The target is Gene product 88 domain-containing protein.

Target sequence: MSKKNAQKKEFTMSREEYIEHLSMKSNEVHMTTKNSKTGCGVIDLAFPVITCREDAPCKKGGCYCCKGTQVMATVQGAYYRNYRLYHEDPVDFWNQVWFKLAHCGLLRCRYFDCGDCPDYAFVEGMVATAKKFPEMKFMAFTKKYFLVNQWIDNNGNLPDNLNIIFSAWDKDWEVLNPHHLPVAYVDFKDSEKTPVLPAKYQTCPNQKDKTITCSMCGKCWRKDLGAVVFKQH

Starting binder: DDDDYDKKMMVNVYKDDGKVVVEILVYDKDDDEPDFDLFELDDNATIKDIIEVAKEVKDEYGDNVSVEVIILNGDGSIKEIVFKIN

All structures and binding effects here are computed, and would need experiments to confirm them.

## Design 1

Is the predicted effect of F36Y/F39E/D42T/E60Y on affinity enhancing, neutral or detrimental?

Prediction: Detrimental. In the template, the best design so far, F36 and F39 on the binder's third strand rest against target R15 and K8. Loop residue D42 grazes target N5, and helical E60 has no lasting contact. The variant cannot be placed reliably on the target, so its contacts are unknown and the starting binder remains the template.

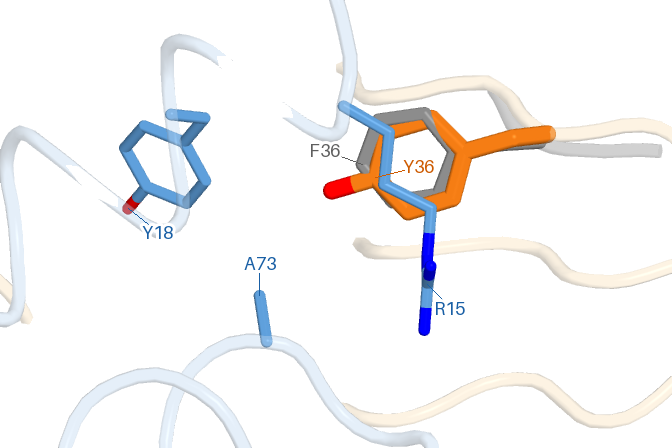
F36Y overlaid on the template's pose near target R15, Y18 and A73, with the old side chain gray, the new one orange and target residues blue. Each close-up shows one of several predicted models, with close polar atoms joined by dashes; the text counts only contacts that most of the models share.

## Design 2

Is E40Q/E52L expected to hold the target more firmly than the template does?

Prediction: No, less firmly. Binder E40, on strand 3, lies against target F11, while helical E52 has no regular partner. Both edits remove a negative charge, but the resulting pose is too uncertain to show which matters.

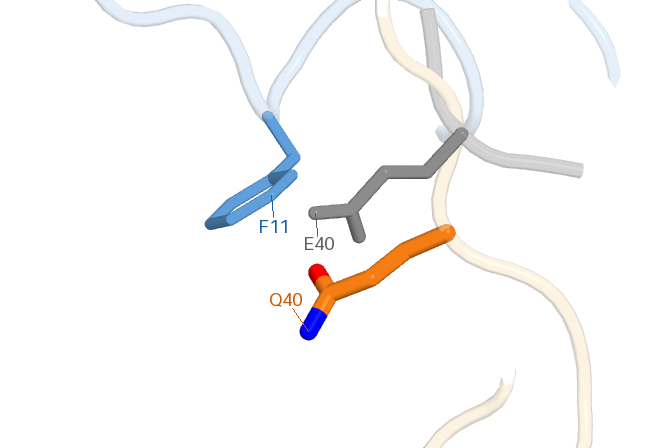
E40Q beside target F11.

## Design 3

Is E23Y/F36L/L41T predicted to be the better binder?

Prediction: No, worse. Binder E23, on strand 2, touches target M72 and A73 and hydrogen-bonds to the A73 backbone. On strand 3, F36 meets target R15 and L41 brushes target A6. Adding a ring at 23 and removing one at 36 may both disturb the fit, but no dependable pose emerges to check this.

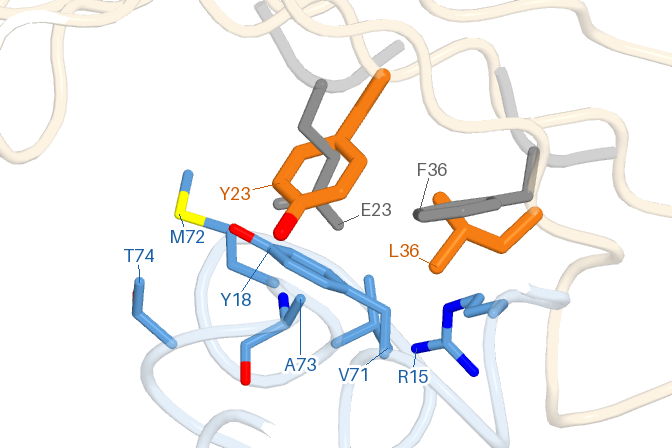
E23Y/F36L superimposed on the template's pose near target R15, Y18, M72 and A73.

## Design 4

Should E23Y/V53T/I70F raise predicted affinity, lower it or leave it unchanged?

Prediction: Lower it, and the pose is again unresolved. Helical V53 has no consistent target contact, and I70, on strand 4, only skims target T69 and M72. The recurring E23Y is a suspect, since tyrosine is much bulkier than glutamate, but it has not been tested alone.

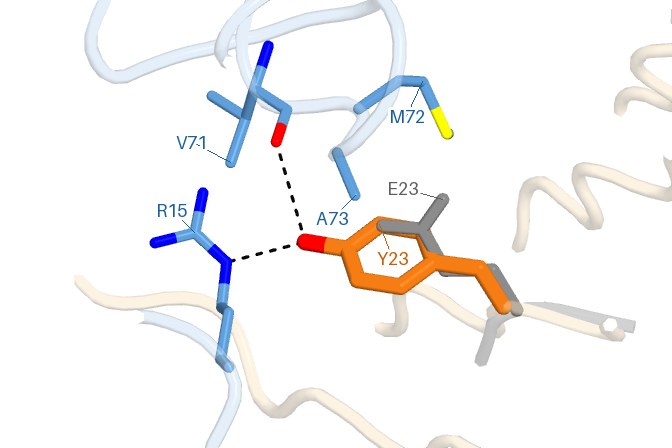
E23Y near target R15, V71, M72 and A73.

## Design 5

Does D16I/E23K/D49F give a firmer predicted grip than the template?

Prediction: No, a looser one, with no trustworthy pose. Binder D16, on strand 1, hydrogen-bonds to target Y18 and forms a salt bridge with target K25; isoleucine's side chain can do neither. E23K reverses the charge beside target A73, and D49F adds a ring to the helix near target K4 and N5. Any of these could contribute.

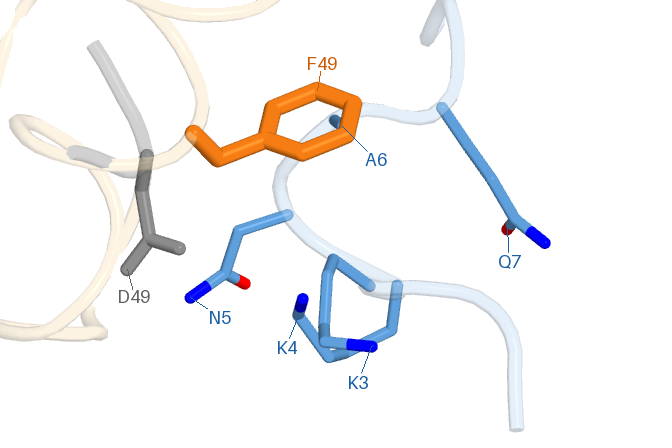
D49F overlaid on the template's pose beside target K3 through Q7.

## Design 6

Would E56L/S77G be expected to bind better?

Prediction: No, comparably. Helical position 56 has no stable contact before or after, and loop position 77 gives up a faint touch on target K34. The binder shifts: D37 pairs with target K8, and L38 and E40 form backbone hydrogen bonds with target K9 and Q7, while E40 leaves target F11. These changes may offset one another, and the template stays.

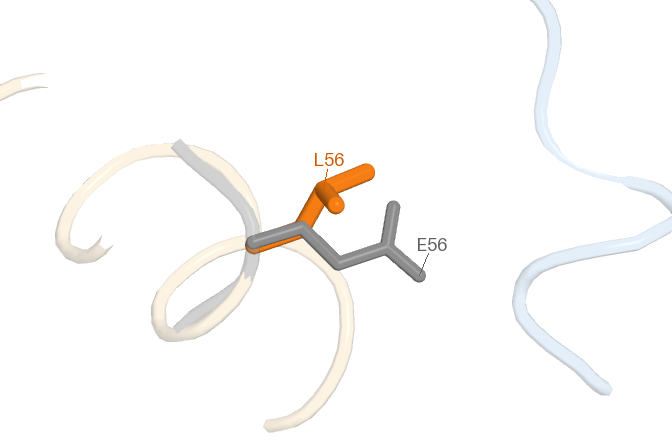
E56L, with the old binder laid onto the new pose and no target residue near enough to draw.

## Design 7

How would you classify the computed effect of E23I: enhancing, neutral or detrimental?

Prediction: Detrimental. With just this edit, the binder no longer settles into a credible pose. Isoleucine cannot reproduce glutamate's hydrogen bond to the target A73 backbone, which suggests that, in this template, a purely hydrophobic side chain is a poor substitute for a polar one.

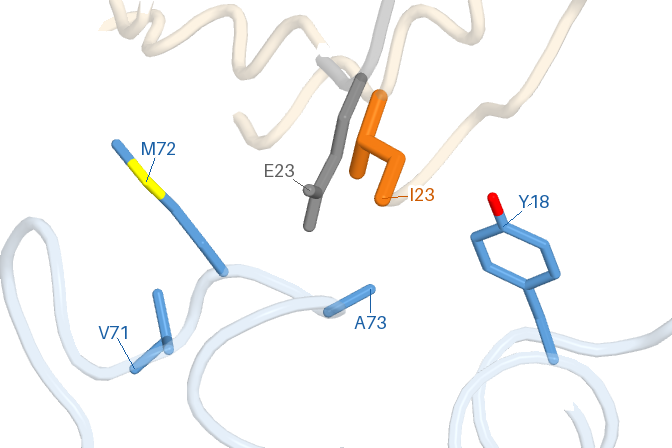
E23I placed on the template's pose among target Y18, V71, M72 and A73.

## Design 8

Is the target predicted to be bound more tightly with D42Y/V53R?

Prediction: No, less tightly. Loop residue D42 has only a glancing contact with target N5, and helical V53 has none that persists. Both replacements are larger, but the variant's placement is uncertain and the old contacts do not explain the loss.

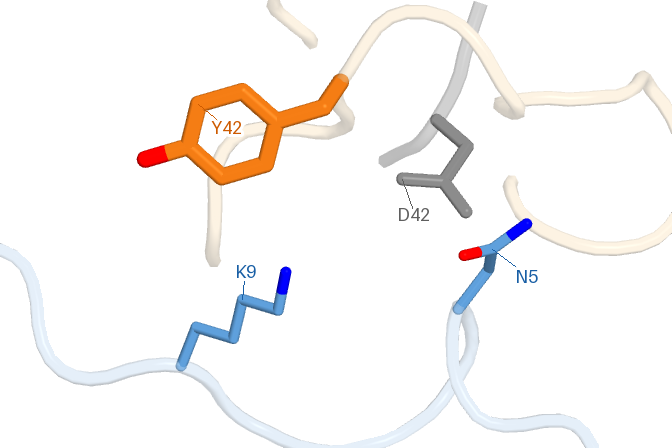
D42Y overlaid on the template's pose near target N5 and K9.

## Design 9

Does D16N/L38E/E40R/D42E come out as the better predicted binder?

Prediction: No, worse, and without a convincing pose. D16N removes the charge that pairs with target K25. L38E puts a charge where leucine nestles against target F11 and Y18, plausibly a costly swap. E40R reverses the charge next to target F11, and D42E lengthens a peripheral side chain. Their effects cannot be separated.

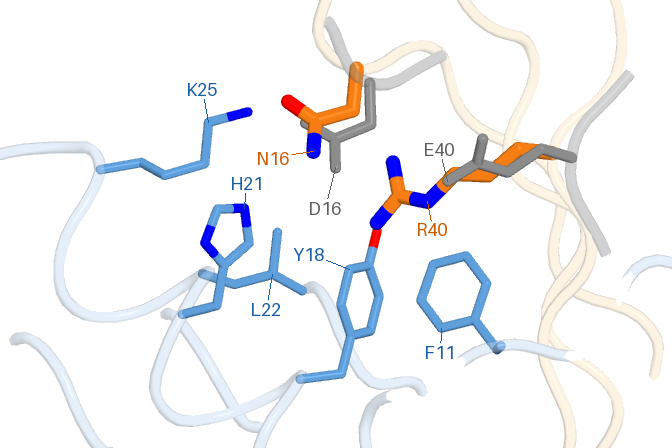
D16N/E40R superimposed on the template's pose near target F11, Y18, H21 and K25.

## Design 10

Is D37R expected to enhance binding, weaken it or make no difference?

Prediction: Enhance it. On strand 3, D37 has no lasting partner, whereas R37 forms a salt bridge with target E10. A long, positive side chain probably suits this acidic neighbor better than a short, negative one. Binder F36 also gains target S14 and Y18, and D42 makes a backbone hydrogen bond with target Q7, although F39 loses target K8. This becomes the template.

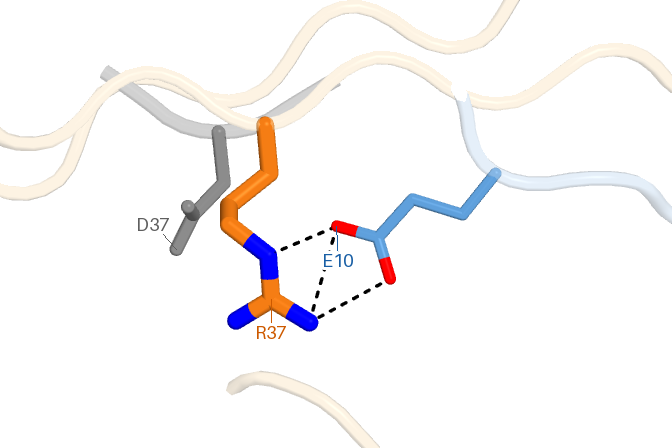
D37R beside target E10.

## Design 11

Does N12E/Y14F/S77D leave the target more firmly bound in the model?

Prediction: Yes, more firmly. On strand 1, N12 simply touches target M72; the longer E12 also reaches target T74, hydrogen-bonding to it and to the target A73 backbone. Y14F gives up a hydrogen bond to target Y18, but the ring stays against target Y18 and T74 and now meets target L22, a suitably hydrophobic neighbor.

Loop residue 77 trades target K34 for slight contact with target H30 and T32. Binder D75 gains a backbone hydrogen bond to target H30 and a salt bridge with target R81, while D42 loses its bond to target Q7. The edits share the credit, and all carry forward.

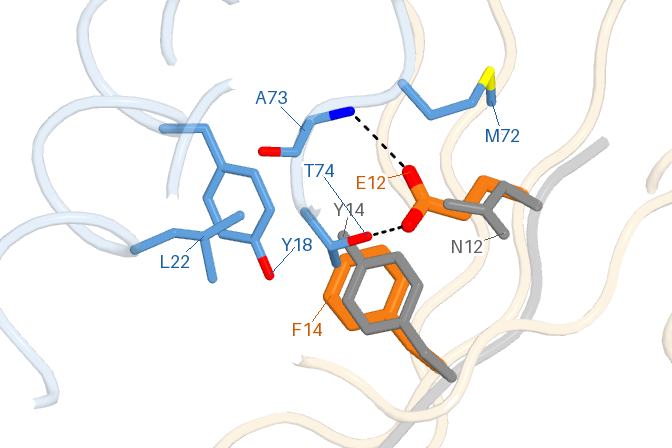
N12E/Y14F among target Y18, L22, M72, A73 and T74.

## Design 12

Is E56S predicted to outperform the template?

Prediction: No, it is comparable. In the current template, helical E56 forms a salt bridge with target K8, which the short, neutral serine hardly reaches. That bridge apparently contributes little, and the template keeps E56.

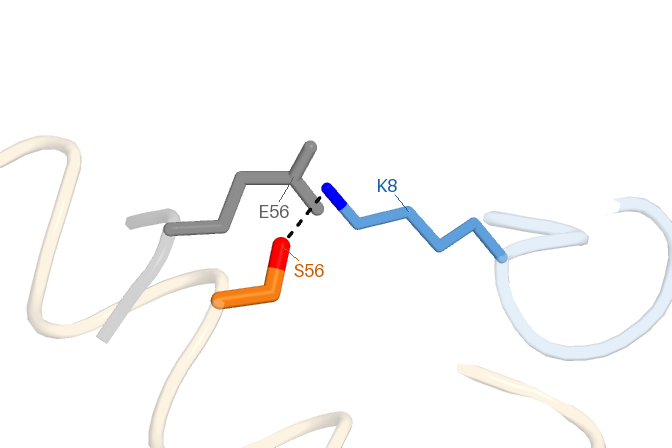
E56S beside target K8.

## Design 13

Would you call the modelled effect of E12H/L41G/G76R enhancing, neutral or detrimental?

Prediction: Detrimental. H12 still touches target M72 but loses glutamate's hydrogen bonds to target A73 and T74. L41G exchanges packing against target K8 for a brush with target Q7. In the loop, R76 only grazes target H30 and lacks glycine's backbone hydrogen bond to target T74.

The binder shifts, bringing L25 against target R15 but separating M10 from target G68 and M72 and breaking D75's bond to target H30. The lost hydrogen bonds are a likely cost, though no edit is isolated.

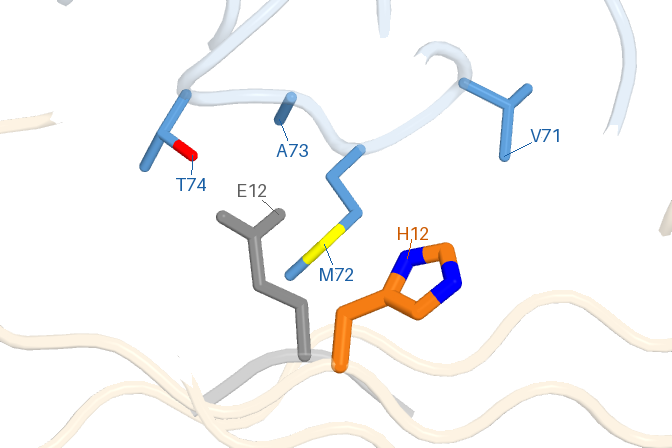
E12H beside target V71, M72, A73 and T74.

## Design 14

Is L25F/D75S expected to tighten the hold on the target?

Prediction: No, it loosens it. On strand 2, L25 lightly touches target R15, V71 and M72, and the larger F25 sits more fully against V71 and M72. However, D75S loses the loop's salt bridge with target R81 and its bond to target H30, and binder L38 leaves target M13. Those losses may outweigh the added packing.

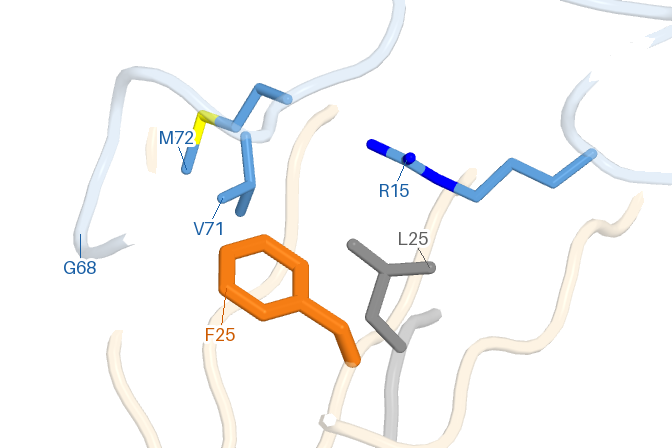
L25F among target R15, G68, V71 and M72.

## Design 15

Does E23T/L25N make for a better predicted binder?

Prediction: Yes, better. T23 gives up glutamate's contacts with target M72 and A73, including the hydrogen bond, and rests against target Y18. N25 improves on leucine's light contacts, hydrogen-bonding to target R15 and lying against target V71. Binder M10 gains target V71 and E12 engages target A73 and T74 further, while D16 loses hydrogen bonds to target Y18 and H21 and packing against target K25.

Why might threonine succeed where isoleucine does not? It is smaller and polar, and E12 now also bonds to target A73. The gain could equally come from N25. Both edits join the template.

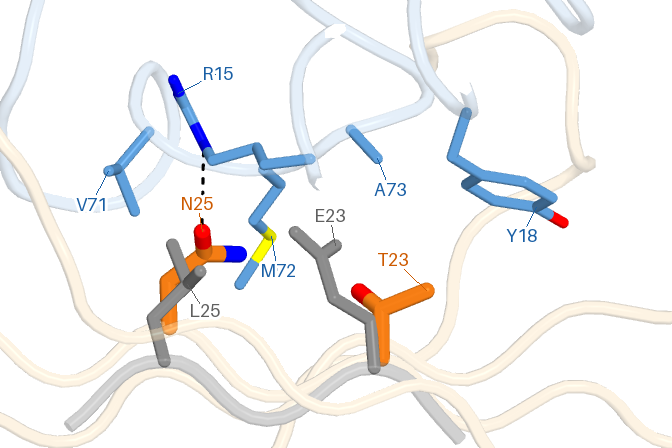
E23T/L25N among target R15, Y18, V71, M72 and A73.

## Design 16

Is the computed effect of E40Q/D49V/V53T/L72M enhancing, neutral or detrimental?

Prediction: Enhancing. Like glutamate, Q40 touches target F11 and forms a backbone hydrogen bond with target K9. On the helix, residue 49 moves from target A6 to Q7, and T53 leans on target K8, which valine only skims. On strand 4, binder M72 keeps leucine's contact with target M72. Binder D16 regains its bonds to target Y18 and H21 and F14 settles against target L22, while E12 loses packing against target A73.

All these edits are kept. E40Q and V53T also appear in earlier losing designs, so their value may depend on their surroundings.

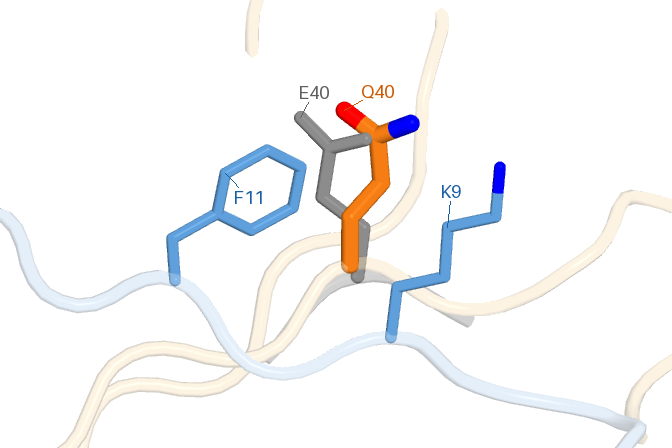
E40Q beside target K9 and F11.

## What the predictions favor

Design 16 is the best overall, with a confidently modelled interface and far better predicted binding than the start.

Final binder: DDDDYDKKMMVEVFKDDGKVVVTINVYDKDDDEPDFRLFQLDDNATIKVIIETAKEVKDEYGDNVSVEVIIMNGDGDIKEIVFKIN

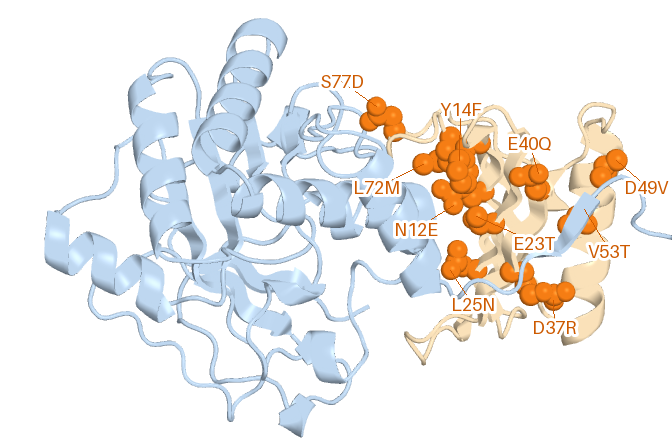
The final complex, with the target pale blue, the binder pale orange and side chains that differ from the start as orange spheres.

The predictions favor a binder whose third strand pairs with the target backbone at K9 and F11, with hydrophobic L38 against target F11 and Y18 and aromatic F36 against target R15. A positive side chain at binder 37, facing target E10, is the only improvement traced to a single edit.

Elsewhere the evidence comes from combined edits and modelled contacts. It favors hydrophobic binder residues at 10 and 72 against target M72, and phenylalanine at 14 against target Y18 and L22. Acidic side chains suit binder 12, for hydrogen bonds to target A73 and T74, binder 16 and 17, opposite target K25, and binder 75, opposite target R81. Small polar residues suit binder 23 and 25 as a pair, beside target Y18 and R15. The salt bridge from binder 56 appears dispensable.

The clearest thing to avoid is isoleucine at binder 23, at least in the starting background. Tyrosine or lysine there, a charge at 38, and removal of the acids at 12, 16 or 75 occur only in designs predicted to bind worse, though always alongside other edits.